# Substitutions in a minibinder against Methanocaldococcus ferredoxin

Target, ferredoxin from Methanocaldococcus: MSEDLPIIGKDALGRVIKDWSKKPWWGIDRKKIEWYPKINYDKCIGCGLCFITCANRVVFDWDKEKKKPVVARPYNCVVACTTCKKLCPVDALEFPDKEYMQKIIKENKLLAKAKEILKNHNLI

Starting minibinder: MYAVIKKDGEYLTLFRSKDKKDDSIYISIYEYEDFDSVYILLNDDDVDILSPDEFEEFKKEKLQ

Predicted complex (target, then binder):
């Protein structure tokens, strides 16, 4: 399934860019979930760690003029992932709070979906 | 502990409480393709979002 995602380009580091927005997250349209990093450019020092570390999903591009990252593909971000924020030496990356994810999970009845999967495997 | 792999890197795992009086079902979900992902922990009352370190501590304290 993930191997069938459309290739939409290659980035400055030669990494293949796929359109991960086409993969639902637990059956939920990825574009209905606003989970992705936002960059506080007042804090960003242009170290490139976020751009480099996000190698599979390739959420970021590199702005050669400003020598800073750009969030080019927000919906490529893995839902609930905060790796780029944890690695940022100046904490310039912002994500939605956990209450947002709690809302998404409750509104889409993900607990009930998970219990059905477990029931189908005879685990409950 | 038991893992139920759904597909495409989506993981669902079932846990039981260490406390025999607590018969709640604890369910974690995460994406397989990102090893530094967070764990979404579900039970009947709550949804928690845990880092890997937080989840390991919760497992050590509360889960089998």
């Amino acid at each position: 399934m993930s191997e069938d995602l459309p290739i939409i380009g290659k980035d400055a580091l030669g990494r293949v860019i796929k359109d991960w927005s086409k993969k639902p997250w637990w059956g939920i349209d990825r574009k209905k979930i606003e989970w992705y990093p936002k960059i506080n450019y007042d804090k960003c020092i242009g170290c490139g760690l976020c751009f480099i570390t996000c190698a599979n999903r390739v959420v970021f591009d590199w702005d050669k003029e400003k020598k800073k990252p750009v969030v080019a593909r927000p919906y490529n971000c893995v839902v609930a992932c905060t790796t780029c924020k944890k690695l940022c030496p100046v904490d310039a990356l912002e994500f939605p709070d956990k209450e947002y994810m709690q809302k998404i999970i409750k509104e889409n009845k993900l607990l009930a979906k998970a219990k059905e999967i477990l029931k189908n495997h005879n685990l409950i | 502990m038991y893992a139920v792999i759904k597909k495409d890197g989506e993981y669902l795992t079932l846990f039981r409480s260490k406390d025999k009086k607590d018969d709640s079902i604890y369910i974690s979900i995460y994406e397989y393709e990102d090893f530094d992902s967070v764990y979404i922990l579900l039970n009947d009352d709550d949804v928690d979002i845990l880092s890997p370190d937080e989840f390991e501590e919760f497992k050590k304290e509360k889960l089998q």

All structures and effects on binding described here were computed, and none was measured in the laboratory.

## The binder's central loop and flanking strands

In the Y32S/E33G variant, predicted binding was far weaker than in the starting design, the first parent. Binder Glu33 had formed a salt bridge with target Arg57, while its loop neighbour Tyr32 had no stable contact. The variant could not be placed reliably on the target, so neither substitution could be singled out.

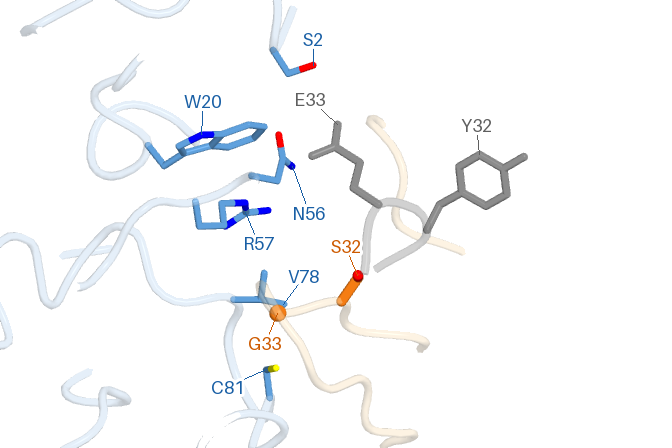
Y32S and E33G overlaid on the parent's pose near target Asn56, Arg57 and Val78, with old side chains gray, new ones orange and target residues blue. Only one of the repeated predictions is pictured each time, with dashes for its possible hydrogen bonds; a bond that most other predictions lack is treated as absent in the text.

According to the prediction, L42M made the binder far worse at holding the target. Leu42, in the binder's fourth strand, had rested against target Leu111. Methionine is also hydrophobic, and with no dependable model of the complex, the contacts offered no explanation.

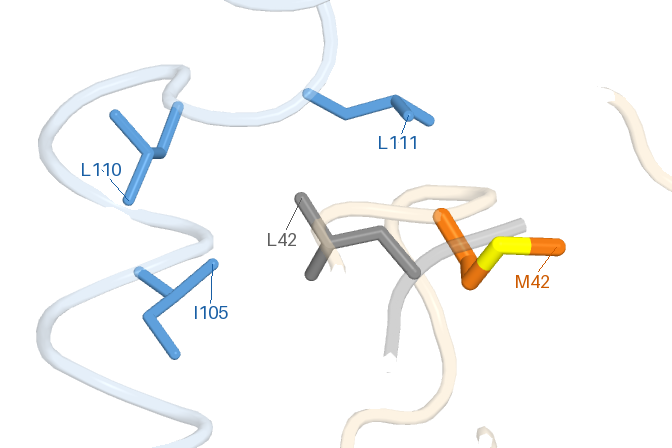
L42M overlaid on the parent's pose beside target Ile105, Leu110 and Leu111.

With I29L, E33G and V38N, the modelled binder appeared to bind far less tightly. In the parent, Ile29 of the third strand lay against target Trp25, Trp26 and Leu110, Glu33 paired with target Arg57, and Val38 touched target Ala80. The variant's position was uncertain, and the three effects could not be separated.

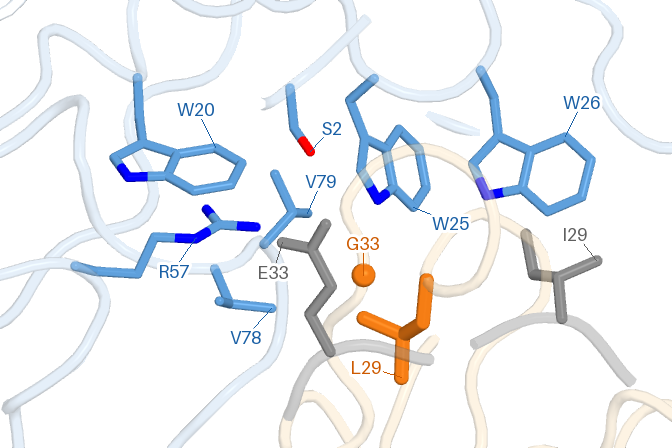
E33G and I29L overlaid on the parent's pose near target Trp25, Trp26 and Arg57.

For the A3P/E33G/S37H variant, the predicted strength of binding grew. Binder Ser37 had only grazed target Val78, whereas His37 lay against target Ala80 and Cys81 and hydrogen-bonded to the Ala80 backbone. Near the binder's N-terminus, Pro3 reached target Leu123 and Ile5 engaged target Ile117, His121 and Leu123, while binder Tyr2, Val4 and Lys6 lost contacts. The gains probably outweighed the missing salt bridge to target Arg57, and this variant became the parent.

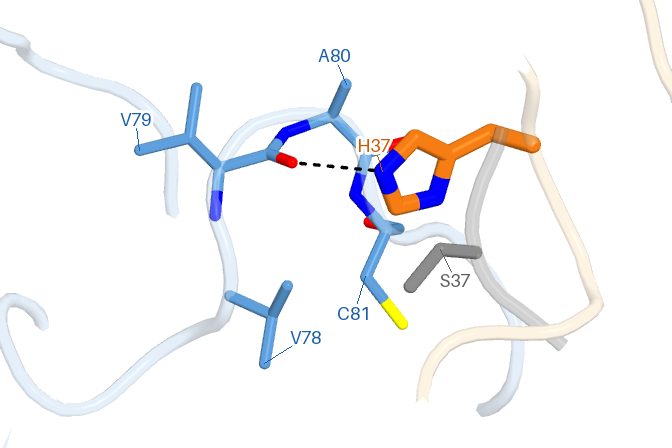
S37H beside target Val78, Val79, Ala80 and Cys81.

## The strands facing the target's Trp26 and C-terminal region

In the I5T/E10L variant, the computed interaction was far weaker than in the parent. In the binder's first strand, Thr5 hydrogen-bonded to target His121 but gave up isoleucine's packing. In the second, Leu10 touched target Trp25 and Trp26 but lacked glutamate's salt bridge to target Lys23 and hydrogen bond to the Trp26 backbone. Either change of polarity could have been responsible.

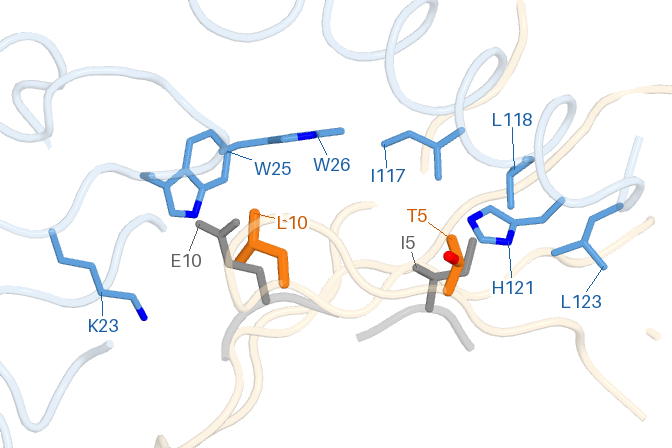
I5T and E10L with target Lys23, Trp25, Trp26, Ile117, His121 and Leu123.

The prediction was that D8P and L12M together made the binder worse at holding the target. Binder Asp8 had touched target Met1 and made a backbone hydrogen bond to target Lys23, which Pro8 merely brushed. Met12, in the second strand, kept leucine's contacts with target Trp26, Ala114 and Leu118 but not Ile117. Both positions lost contacts, so both may have contributed.

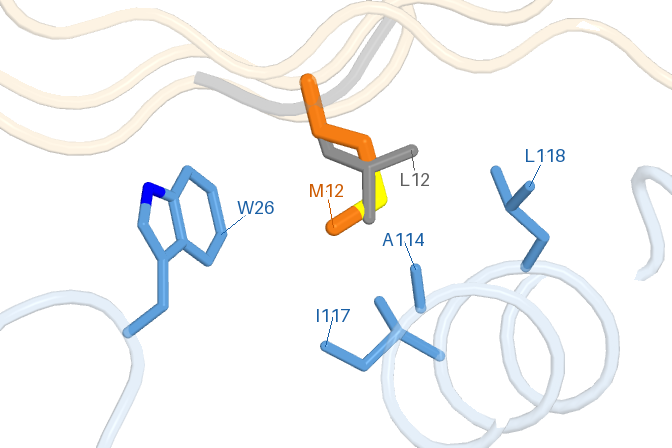
L12M among target Trp26, Ala114, Ile117 and Leu118.

With L12F and V47A, the binder was predicted to bind far less tightly, and no trustworthy arrangement of the complex emerged. Phenylalanine may have been too bulky for the site of binder Leu12 between target Trp26 and the helix bearing Ala114. In the fifth strand, alanine may have been too short to replace Val47 against target Gln102 and Ile105.

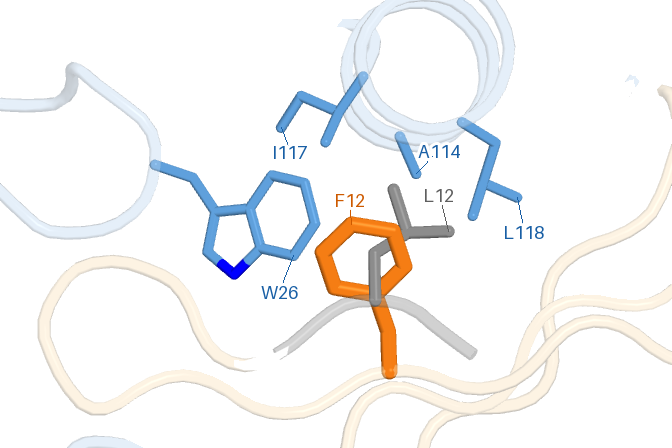
L12F with target Trp26, Ala114, Ile117 and Leu118.

When L42M was made again, now in the parent carrying A3P, E33G and S37H, the computed strength of binding rose. Binder Leu42 scarcely reached target Leu111 in this parent, whereas Met42 settled against target Ile105, Leu110 and Leu111. The longer, flexible side chain plausibly closed a gap. Its failure in the starting design suggested that the benefit depended on the intervening substitutions. Met42 was carried forward.

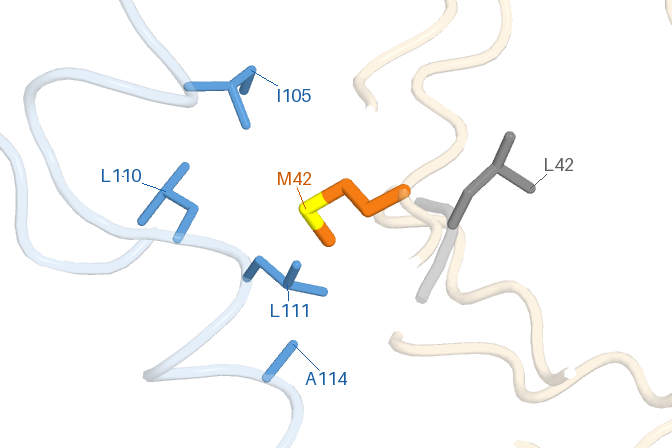
L42M with target Ile105, Leu110, Leu111 and Ala114.

## The loop along target residues 78–87 and the neighbouring sheet

In the E10M/I29V/D36W variant, the modelled association was far weaker than in the parent. Binder Asp36 had made a network of hydrogen bonds with target Thr82 and Thr83, while Trp36 only leaned on Thr83. Binder Met10 lost glutamate's polar links to target Lys23 and Trp26, and the shorter Val29 no longer reached target Trp25 and Trp26. Any of these losses could have mattered.

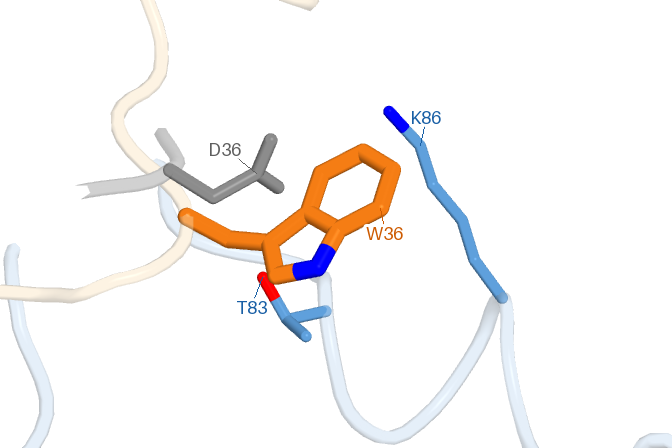
D36W near target Thr83 and Lys86, with the parent overlaid on the variant's pose.

According to the prediction, Y32F and D34G made the binder better at holding the target. Binder Phe32, like tyrosine, only skimmed target Arg57 and Val78, and Gly34 touched target Cys81 less than aspartate had. The gain appeared at neighbouring binder Phe35, which now lay against target Lys86 and Leu87. Glycine may have freed the loop to adjust, although it was not tested alone. Both substitutions were kept.

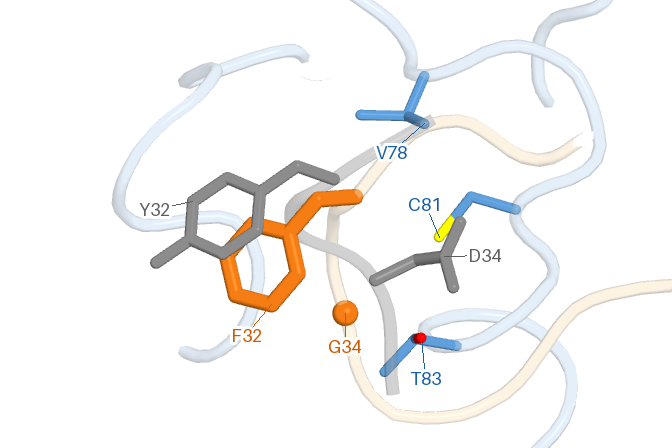
D34G and Y32F near target Val78, Cys81 and Thr83.

With V38N alone, the modelled binder appeared to bind far less tightly. Binder Val38 had fitted against target Trp35 and Ala80 and shared a backbone hydrogen bond with the latter. A polar amide may have disturbed that fit in this parent, but the variant's placement was too uncertain to tell.

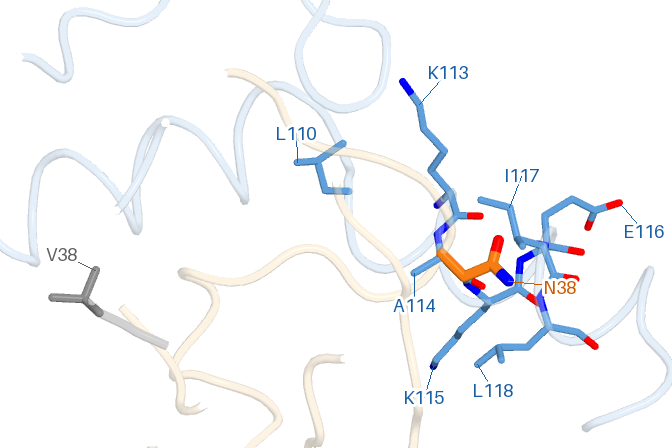
V38N overlaid on the parent's pose, with target Leu110, Ala114, Ile117 and Leu118 among the residues drawn.

For the L12M/D36L variant, the predicted strength of binding shrank sharply. Binder Leu36 made no lasting contact, forfeiting aspartate's hydrogen bonds to target Thr82 and Thr83, and binder Phe35 lost its contact with target Lys86. Met12 no longer touched target Ala114. As with D36W, a nonpolar replacement seemed to loosen the loop, though again it was not the only change.

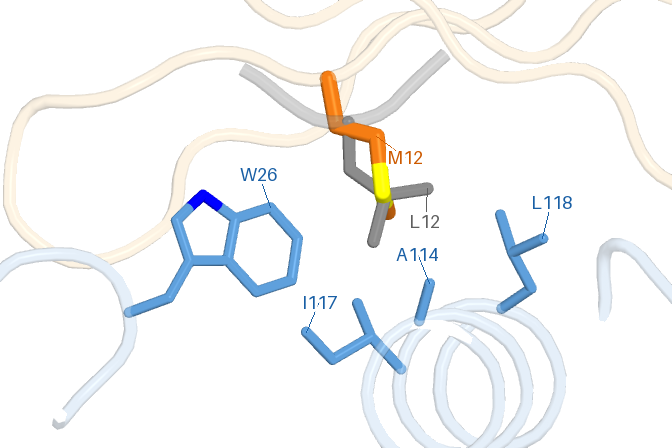
L12M beside target Trp26, Ala114, Ile117 and Leu118.

In the V38N/E57K variant, binding was computed to be far weaker than in the parent, with no reliable bound structure. Glu57, in the binder's helix, had no stable contact with the target. Since V38N alone had fared similarly in this parent, the charge reversal was not needed to explain the result.

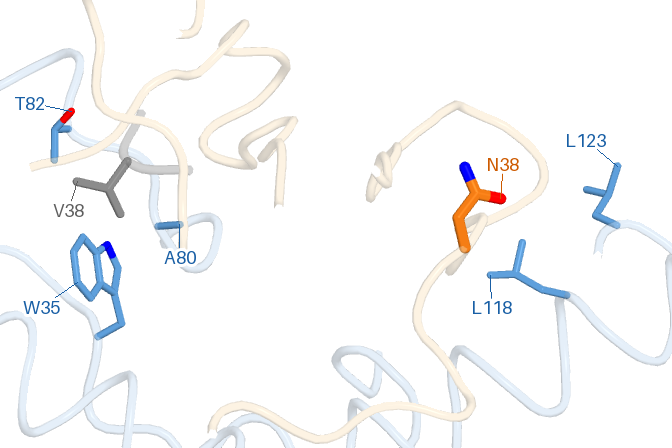
V38N overlaid on the parent's pose, with target Trp35, Ala80 and Thr82.

Together, I5T, L12I and R16H were predicted to make the binder far worse at holding the target. Binder Ile12 kept all of leucine's partners. Thr5, however, lost the packing against target Ile117, Leu118, His121 and Leu123, and His16, in a binder loop, lost arginine's hydrogen bond to the Leu123 backbone. Binder Leu14 and Ile25 also lost contacts, suggesting a looser hold on the target's C-terminal tail.

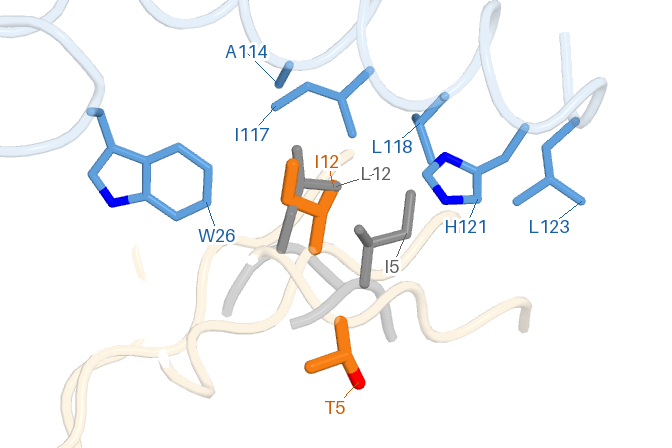
L12I and I5T with target Trp26, Ile117, Leu118, His121 and Leu123.

With I29L and V38N, the binder appeared in the prediction to bind more tightly. Binder Leu29 kept target Trp25 and Trp26 and added Leu110. Asn38 traded valine's packing for hydrogen bonds to target Thr82, Lys86 and the Ala80 backbone. Binder Phe32 and Gly33 gained backbone hydrogen bonds to target Arg57 and Asn56, respectively, while Phe35 left target Lys86 and Leu87.

V38N alone had failed in the same parent, so Leu29 may have supported a loop arrangement that gave the amide polar partners. The pair had also failed alongside E33G in the starting design, which implied a dependence on the other accumulated substitutions. This variant became the parent.

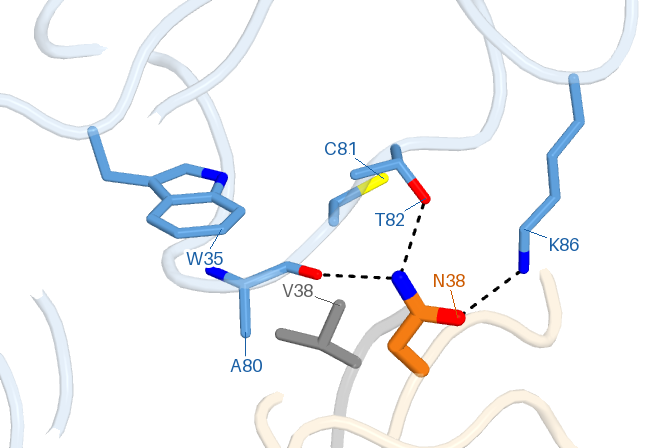
V38N with target Trp35, Ala80, Cys81, Thr82 and Lys86.

## The strands facing target Met101 and the binder's N-terminus

For the P3V/V47M variant, the modelled strength of binding fell. Binder Met47 retained valine's contacts with target Met101, Gln102 and Ile105, and added Lys98 and a backbone hydrogen bond to Gln102. However, Val3 lost proline's contact with target Leu123, and binder Ile5 slipped from target Leu118 and Leu123. These N-terminal losses may have outweighed any gain in the fifth strand.

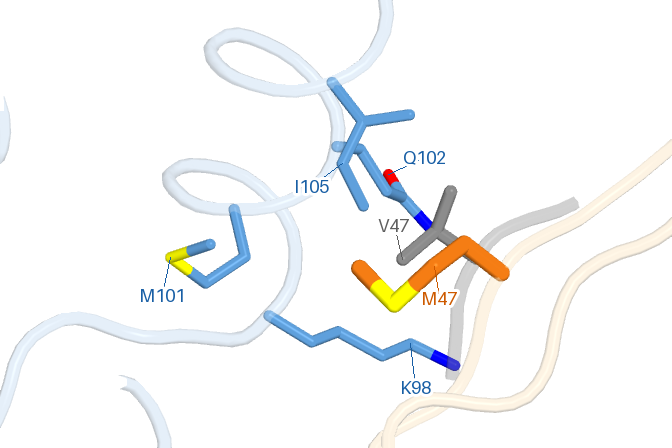
V47M against target Lys98, Met101, Gln102 and Ile105.

In the I5T/I40L/D45N variant, predicted binding was weaker than in the parent. Leu40, in the binder's fourth strand, met target Trp25, Ala80 and Met101 as isoleucine had, and Asn45 lost only a faint contact with target Gln102. Binder Thr5 again left its hydrophobic site and Pro3 lost target Leu123, making this region the likeliest cause. Binder Val4 moved against target Leu118 and His121, perhaps compensating in part.

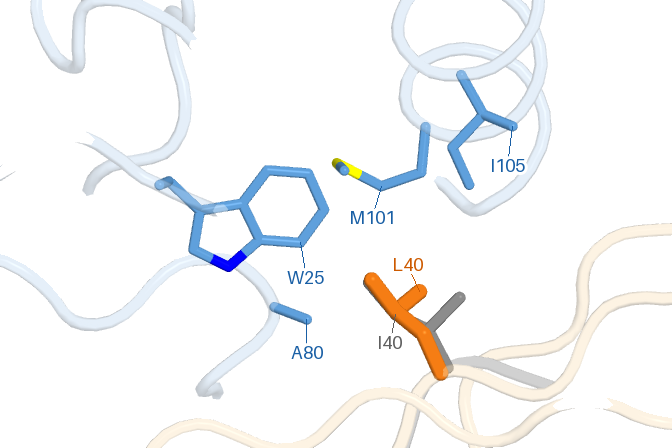
I40L with target Trp25, Ala80, Met101 and Ile105.

## The whole interface

The best design carried A3P, I29L, Y32F, E33G, D34G, S37H, V38N and L42M. It was predicted to bind far better than the starting design, and its interface was modelled with confidence.

Its sequence was: MYPVIKKDGEYLTLFRSKDKKDDSIYISLYEFGGFDHNYILMNDDDVDILSPDEFEEFKKEKLQ

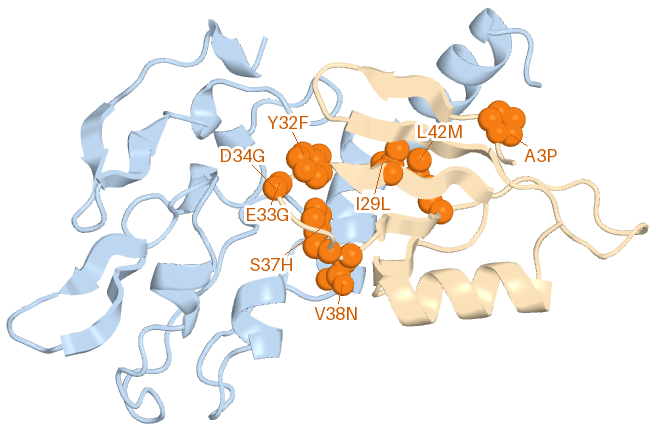
The final complex, with the target pale blue, the binder pale orange and the side chains that differ from the start as orange spheres.

The predictions favored a binder face of medium-sized hydrophobic side chains. Binder Pro3, Ile5, Leu12, Leu14, Ile25 and Ile27 covered the target from Ala114 to Ile124. Binder Leu29 and Ile40 met the patch around target Trp25, while Met42 and Val47 lay against target Ile105 and its helical neighbours.

Charged binder residues complemented this face. Glu10 paired with target Lys23, Glu31 with target Lys23 and Arg57, Asp44 with target Lys115, and Asp48 with target Lys98, while Arg16 hydrogen-bonded to the backbone of target Leu123. In the binder's central loop, the favored combination was glycine at 33 and 34, the rings of Phe35 and His37 against target Cys81, and a hydrogen-bonding Asn38 accompanied by Leu29.

The predictions disfavored variants with threonine at binder position 5, valine at 3 or 29, any tested replacement of Leu12 or Val47, or nonpolar residues in place of Glu10 or Asp36, although Asp36 was not among the final contacts. These changes were made only in combinations, so their individual costs remained uncertain. Met42 and Asn38 were each favored in one setting and strongly disfavored in another, which argued against transferring either without the residues that accompanied it.